Nanobody edits against a Thiohalobacter histidine kinase

The target is a signal transduction histidine kinase from Thiohalobacter, possibly a single domain of it.

Target sequence: MNRPSTNTAVTAEHPHRDVLEAALMYLMTRYTQKPCPGLARGIMHHLQMLLAHPDLADSPVDRSAYESLLNDWGLIAFEHNCPVHAAGAAGQSMH

Starting nanobody, numbered sequentially along the chain: QVQLQESGGGLVQPGGSLRLSCAASGTDFSRNFLGWYRQAPGKERELVASILPDGLAVYAESVEGRFTISRDNVKNTLYLQMNSLKPEDTAMYYCRDWRTNSWGQGTQVTVSS

The predicted pose of the binder on its target:
């Protein structure tokens, strides 16, 4: 059986920027419908990938926007030190 | 007061290895979202690697497979293991803690023959 010259699973581990942005918008929309820690973590993961993407190297405005989102979603996903949402109030009232 | 201090930079030949460290005081890294940035001369600062509190790591494509980010929560220290170094990895490397919006002062990495 002939194999392809490359393994697509190995060579396709870095999605294009626009795929990451579409996925980010989809996940944020799902979070507004049903907030859960897994969705917030998935949003953080896509922001990690966007900020590390080579297409952002010459886009300081876009990097700044994604860094602001990363900070905000980091607080949602991993820390609850926002004074309005301290002590898990957001988890009880919004879920 | 939060303080982050990088160390481990230096001059190394192409193909060599270095291990960067970022020691923290005034914050507990175990719950923080952390990363390494680098800035080459004349270029914008770029995110090289990041790690979530649960251990999920993401890398820039240019360093994938060569660099490994990790943390030691007992020592309150973030690491960057850099293998197979190339001249284009030459930069000032910065530790960042997003939870506290804190930066280190940087450690220079120079890769040249």
């Amino acid at each position: 059986m002939n194999r392809p010259s490359t393994n697509t699973a190995v060579t396709a581990e870095h999605p294009h920027r626009d795929v990451l942005e579409a996925a980010l918008m989809y996940l944020m929309t799902r979070y507004t419908q049903k907030p859960c820690p897994g969705l917030a973590r998935g949003i953080m993961h896509h922001l990690q990938m966007l900020l590390a993407h080579p297409d952002l190297a010459d886009s300081p405005v876009d990097r700044s926007a994604y860094e602001s989102l990363l900070n905000d979603w980091g607080l949602i996903a991993f820390e609850h030190n926002c004074p309005v949402h301290a002590a898990g109030a957001a988890g009880q009232s919004m879920h | 007061q939060v303080q982050l201090q990088e160390s481990g930079g230096g001059l190394v030949q192409p193909g060599g290895s270095l291990r960067l460290s970022c020691a923290a005081s005034g914050t507990d890294f175990s719950r923080n979202f952390l990363g390494w940035y680098r800035q080459a001369p004349g270029k914008e600062r770029e995110l090289v690697a990041s790690i979530l509190p649960d251990g999920l790591a993401v890398y820039a494509e240019s360093v994938e497979g060569r660099f490994t980010i990790s943390r030691d929560n007992v020592k309150n220290t973030l690491y960057l293991q850099m293998n197979s170094l190339k001249p284009e990895d030459t930069a000032m490397y910065y530790c960042r803690d997003w939870r506290t919006n804190s930066w280190g002062q940087g450690t220079q990495v120079t890769v040249s023959s």

All structures here are predicted, and every binding outcome is computed from them rather than measured.

Q: Round 1 makes the edits I51->E and A57->E in the binder's CDR2, where both residues only graze target Q48. What follows?

A: The calculation strongly disfavors the pair, so the starting design remains the baseline. No reliable binding pose emerges. Such faint contacts explain little, though the added charges may unsettle the loop.

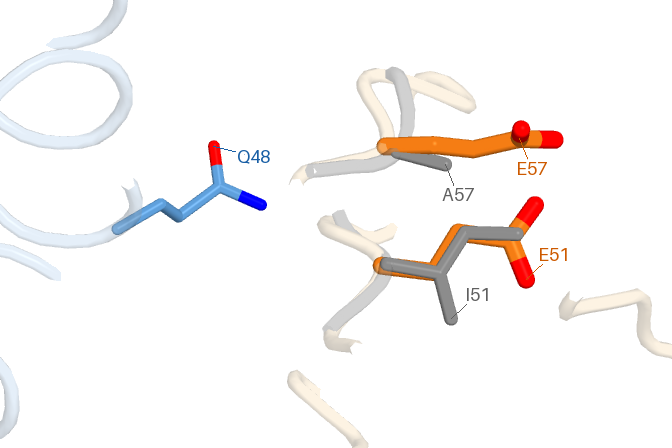
I51->E and A57->E overlaid on the baseline pose near target Q48, with old side chains gray, new ones orange and target residues blue. These views use one predicted model apiece and draw its polar contacts as dashes; some don't hold up in repeat predictions, and the text doesn't count them.

Q: Round 2 combines L52->N, L56->D and W98->Y. L52 rests against target M44, Q48 and F78, L56 against target H45, and W98, in CDR3, against target L70 and N71. How does it fare?

A: The modelled interaction gets weaker. The pose shifts, N52 and D56 find no lasting partners, and Y98 keeps only target L70. Replacing two leucines with polar residues probably costs nonpolar packing.

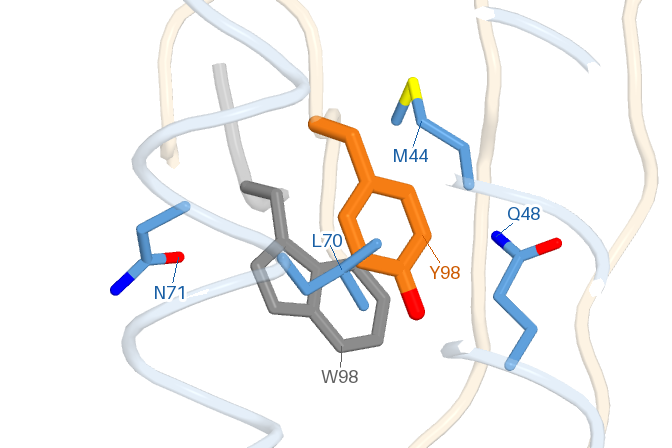
W98->Y with target M44, Q48, L70 and N71.

Q: Binder D54 forms a salt bridge with target R41, while A57 brushes target Q48. What do D54->L and A57->P do in round 3?

A: The predicted effect is strongly negative, with no dependable pose. Leucine cannot pair with arginine's charge, and proline may distort the backbone; either could be responsible.

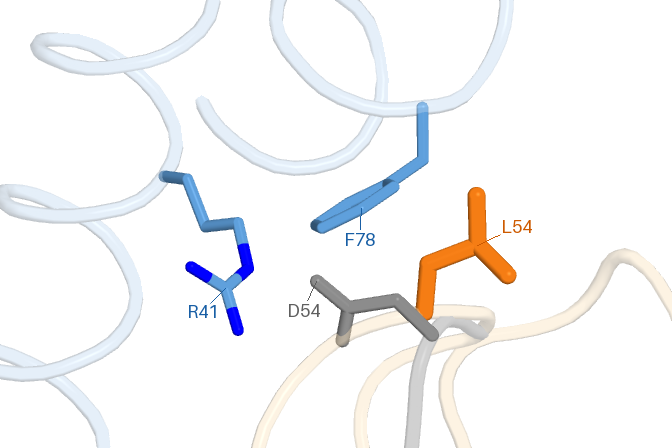
D54->L overlaid on the baseline pose beside target R41 and F78.

Q: Round 4 tries R31->K, L52->F and D54->W. R31, in CDR1, pairs with target E79, L52 meets target M44, Q48 and F78, and D54 pairs with target R41. What is predicted?

A: This is expected to be a much weaker binder, and its placement is uncertain. Lysine preserves the charge, so suspicion falls more on the two bulky rings and the loss of aspartate.

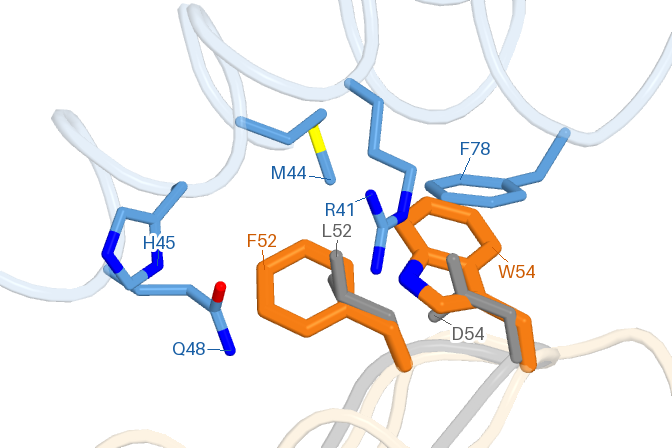
L52->F and D54->W overlaid on the baseline pose among target R41, M44, Q48 and F78.

Q: In round 5, L52->W alone changes the residue lying between target M44, Q48 and F78. How does the interface respond?

A: The modelled interface deteriorates sharply, leaving no trustworthy pose. Tryptophan is hydrophobic too, so its size or shape is the likely problem.

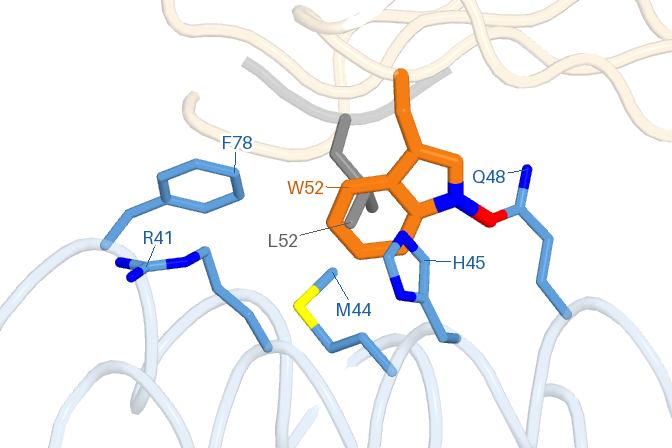
L52->W among target M44, H45, Q48 and F78.

Q: Round 6 makes R99->F in CDR3, where the arginine forms a salt bridge with target E79. What is the effect?

A: The modelled interaction gets far weaker, and the binder cannot be placed with confidence. This single edit suggests that an uncharged ring is a poor substitute for arginine beside the glutamate.

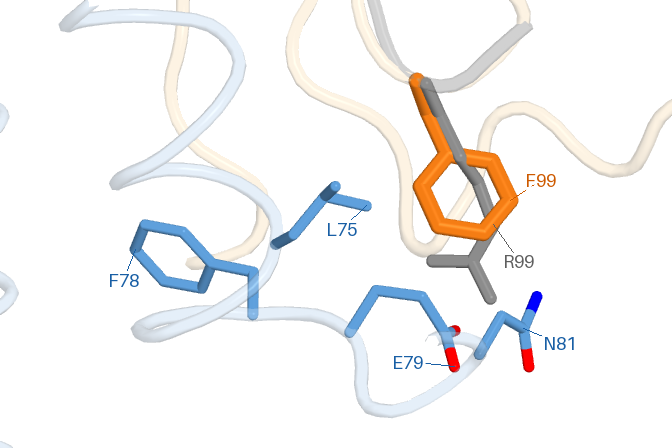
R99->F overlaid on the baseline pose near target L75, F78 and E79.

Q: Binder P53 leans on target F78, and A57 skims target Q48. Where do P53->I and A57->Q lead in round 7?

A: They are heavily disfavored by the calculation, with no convincing pose. Proline may shape the CDR2 turn, but its role cannot be separated from the edit at 57.

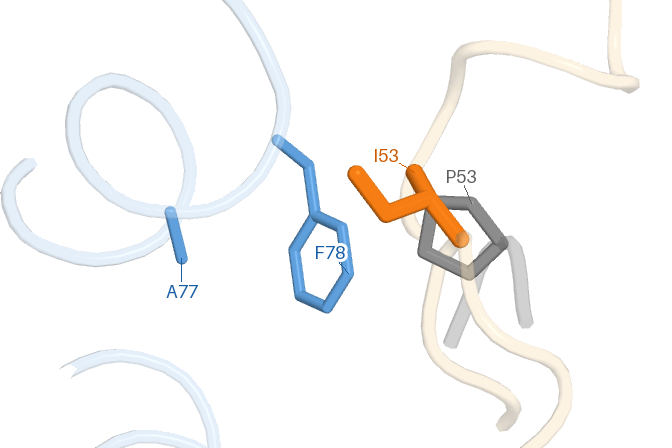
P53->I overlaid on the baseline pose beside target A77 and F78.

Q: Round 8 brings F33->N, L52->S and R96->N. F33 contacts target M44, Q48 and L70, L52 contacts target M44, Q48 and F78, and R96 pairs with target E67. What happens?

A: A much weaker binder is expected, and no clear pose forms. The shorter, neutral side chains probably give up both packing and a salt bridge.

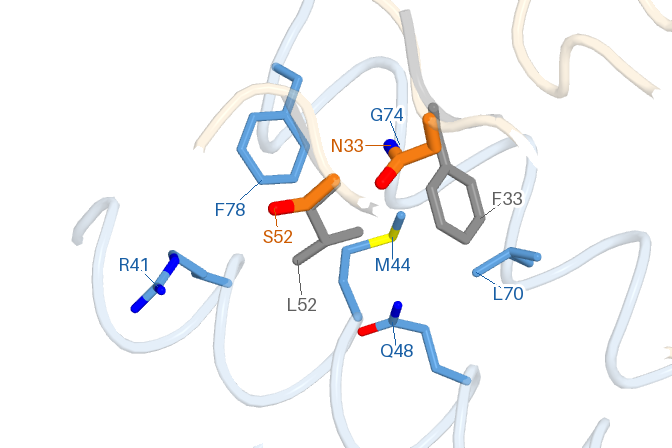
F33->N and L52->S overlaid on the baseline pose near target M44, Q48, L70 and F78.

Q: Round 9 pairs L56->H with W98->F. L56 lies against target H45, and W98 against target L70 and N71. Which way does the prediction move?

A: The modelled interface improves, and both edits enter the baseline. H56 keeps target H45 and adds hydrogen bonds to target Q48, including through backbone, while F98 only grazes target L70. The new bonds may help, but so might the smaller ring.

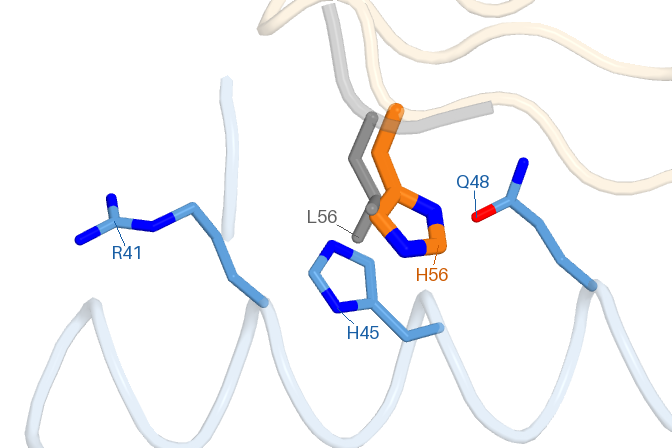
L56->H with target R41, H45 and Q48.

Q: In this baseline, D54 rests on target F78 and F98 lightly touches target L70. What comes of D54->G and F98->L in round 10?

A: The predicted effect is severely negative, without a reliable pose. Glycine removes a side chain and may loosen CDR2, while leucine lacks the flat ring, so the cause is unresolved.

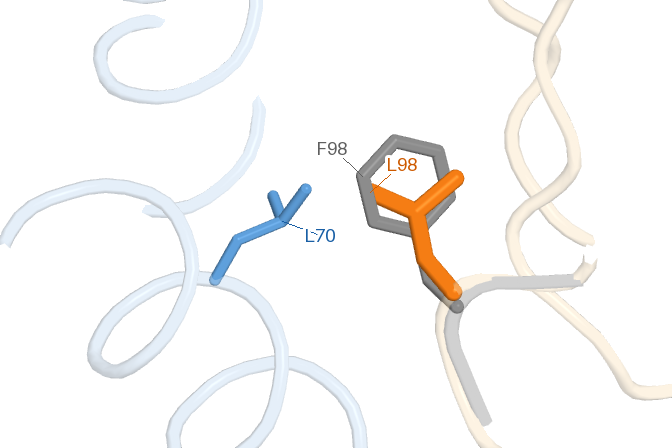
F98->L overlaid on the baseline pose near target L70.

Q: Round 11 makes only F33->Q, in CDR1, where the ring now sits against target L70 and N71. What does the calculation say?

A: It favors the edit, which joins the baseline. Q33 packs against target M44 and L70. A slimmer, flexible side chain with a polar tip may suit this mix of nonpolar and polar neighbors.

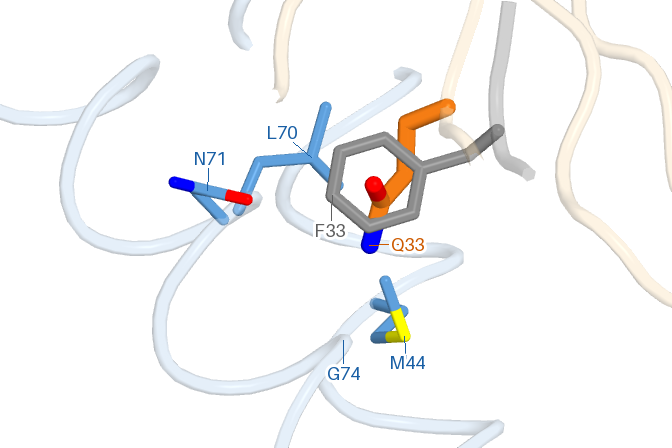
F33->Q with target M44, L70, N71 and G74.

Q: Binder V58 nestles against target Q48 and M49. How is V58->I received in round 12?

A: The modelled interaction weakens greatly, and no credible pose remains. Isoleucine adds just one carbon, which suggests there is little spare room here.

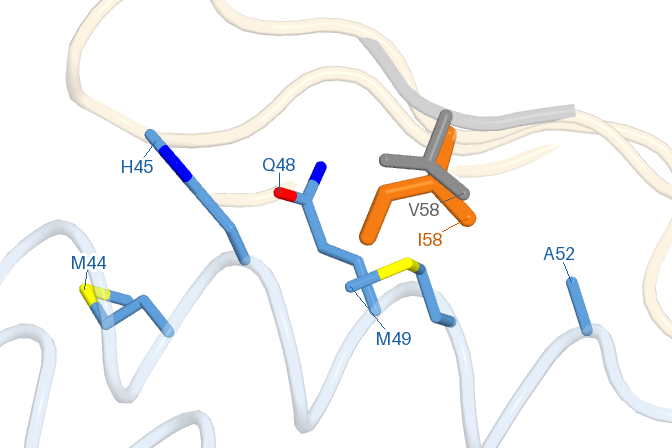
V58->I overlaid on the baseline pose near target Q48, M49 and A52.

Q: Round 13 applies P53->I, H56->N and F98->W. P53 touches target F78, H56 touches target H45 and hydrogen-bonds to target Q48, and F98 meets target L70. What results?

A: The calculation disfavors this by a wide margin and settles on no firm pose. P53->I is a suspect, being shared with round 7, but it is never tested alone.

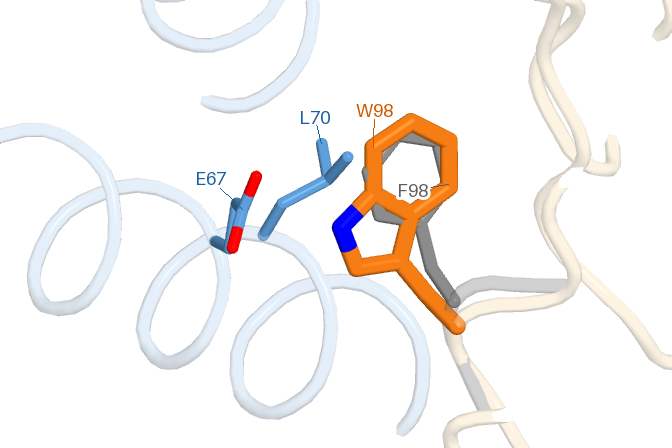
F98->W overlaid on the baseline pose near target E67 and L70.

Q: Round 14 makes H56->L, V58->S and Y59->R. H56 engages target H45 and Q48, V58 contacts target Q48 and M49, and Y59 just reaches target A52. How do they do together?

A: The modelled interaction gets stronger, and all three are carried forward. L56 packs against target R41 and H45 and keeps the backbone hydrogen bond to target Q48. S58 still touches that glutamine, while R59 skims target E13, H14 and A52.

Elsewhere, binder Q33 and S50 gain hydrogen bonds to target N71 and Q48 respectively, and binder Y37 loses its bond to target E67. The smaller serine may let the binder settle differently, though its contribution is not isolated.

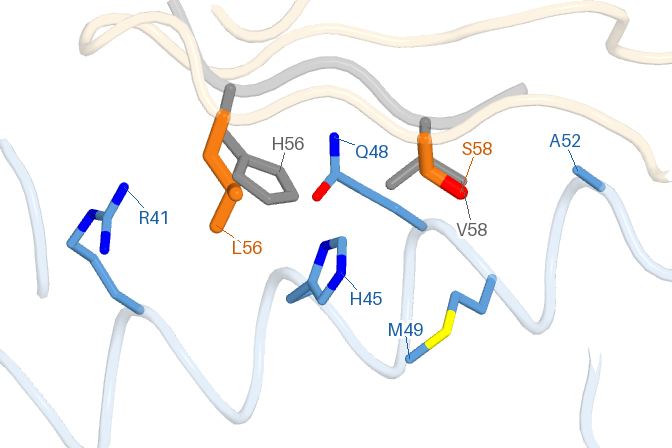
H56->L and V58->S with target R41, H45, Q48 and M49.

Q: Round 15 tries Q33->F and R59->Y. Q33 touches target L70 and hydrogen-bonds to target N71, and R59 brushes target E13, H14 and A52. What is the verdict?

A: The modelled interface deteriorates greatly. F33 reaches target M44, L70, N71 and G74, but its ring cannot make glutamine's hydrogen bond. Y59 only grazes target A52, and binder L52 loses target F78. Broader contact at 33 apparently does not ensure a better fit.

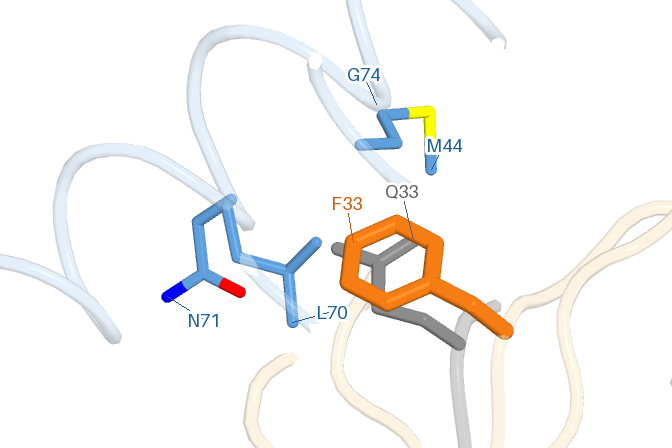
Q33->F with target M44, L70, N71 and G74.

Q: Binder R31 pairs with target E79, while F98 packs against target L70 and has a backbone hydrogen bond to target N71. What do R31->G and F98->Y bring in round 16?

A: This variant is expected to be a far weaker binder. G31 has no stable contact, Y98 retains only target L70, and binder Q33 loses its bond to target N71. The missing salt bridge and the added hydroxyl could both contribute.

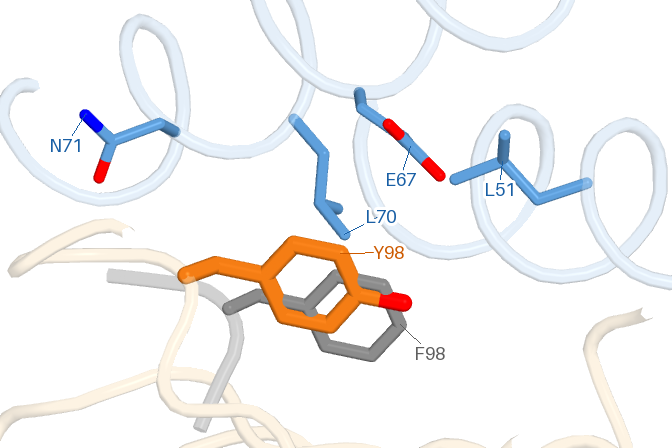
F98->Y with target L51, E67, L70 and N71.

Q: Round 17 combines L52->H and L56->T. L52 contacts target M44, Q48 and F78, and L56 contacts target R41, H45 and Q48. What is the prediction?

A: The predicted effect is large and negative, with no secure pose. Position 56 has accepted a polar histidine, whereas every variant replacing L52 has lost ground, making 52 the likelier cause.

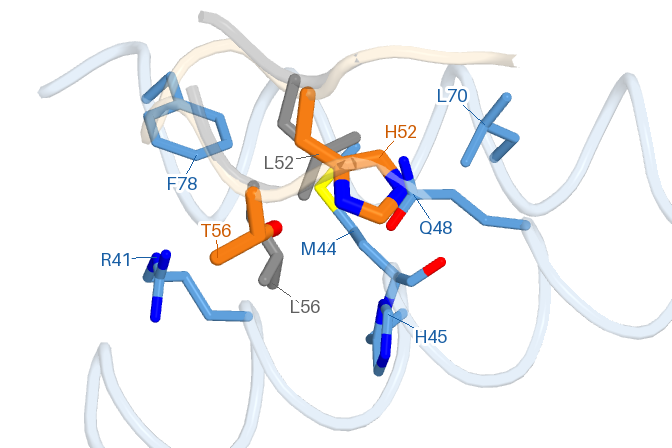
L52->H and L56->T overlaid on the baseline pose near target M44, H45, Q48 and F78.

Q: Round 18 makes A57->R, R96->Y and R99->K. A57 grazes target H45 and Q48, while R96 and R99 form salt bridges with target E67 and E79 respectively. How does this turn out?

A: It is strongly disfavored by the calculation, and the pose is unresolved. Lysine keeps the charge at 99, but tyrosine removes it at 96, and arginine may crowd position 57.

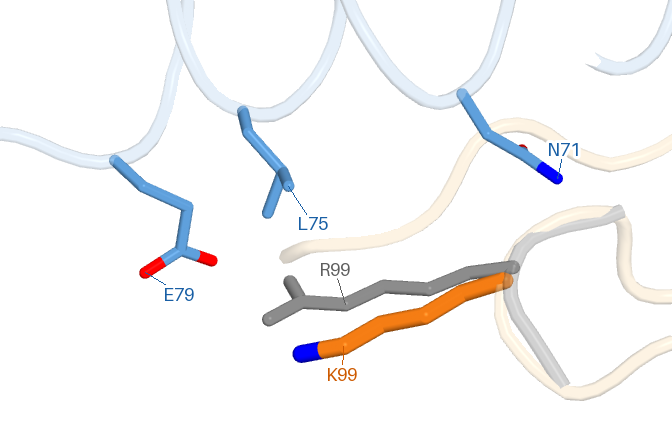
R99->K overlaid on the baseline pose near target N71, L75 and E79.

Q: Round 19 makes R59->Y alone, at a residue that lightly touches target E13, H14 and A52. What changes?

A: The modelled interaction gets weaker. Y59 still brushes target H14 and A52 but not E13, while binder Q33 loses its bond to target N71 and binder L52 loses target F78. Arginine may steady the pose through attraction to target E13, although no salt bridge appears. The drop is smaller than in round 15, again supporting glutamine at 33.

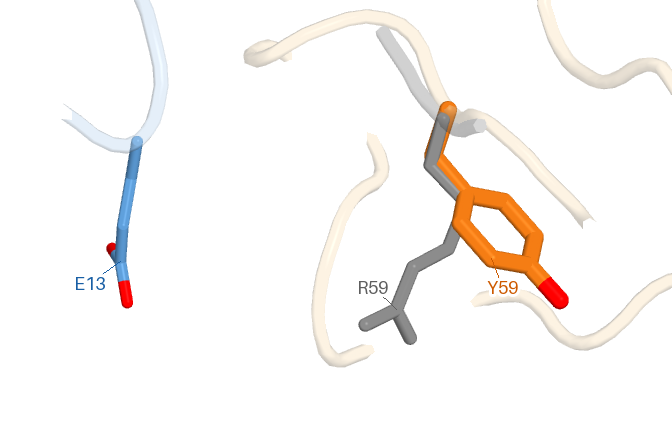
R59->Y near target E13.

The best design is the baseline from round 14, carrying F33->Q, V58->S, Y59->R and W98->F, with leucine restored at 56. Its interface is confidently modelled, and it is expected to be a much stronger binder than the start.

Final sequence: QVQLQESGGGLVQPGGSLRLSCAASGTDFSRNQLGWYRQAPGKERELVASILPDGLASRAESVEGRFTISRDNVKNTLYLQMNSLKPEDTAMYYCRDFRTNSWGQGTQVTVSS

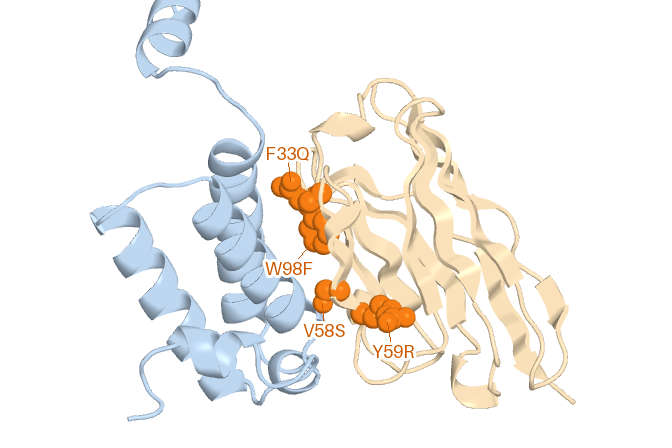
The final complex, with the target pale blue, the binder pale orange and side chains that differ from the start as orange spheres.

Against this target, the predictions favor a compact nonpolar core: binder L52 against target M44, Q48 and F78, with binder P53 also on that phenylalanine. Target Q48 takes hydrogen bonds from binder S50 and position 56, where leucine or histidine can lie against target H45. Beside target L70 and N71, the favored design has a polar glutamine at 33 and phenylalanine at 98.

Complementary charges surround this core. Binder R31 and R99 pair with target E79, binder R96 with target E67, binder D54 with target R41, and binder E44 with target R63. Only R99 is tested alone among these. Arginine is also preferred to tyrosine at binder position 59.

The predictions argue against extra bulk at binder positions 52 and 58, and against removing the charge at 99. Polar replacements for L52, changes to P53 or A57, and edits that break the other tested salt bridges also look unfavorable, although that evidence comes only from combined edits.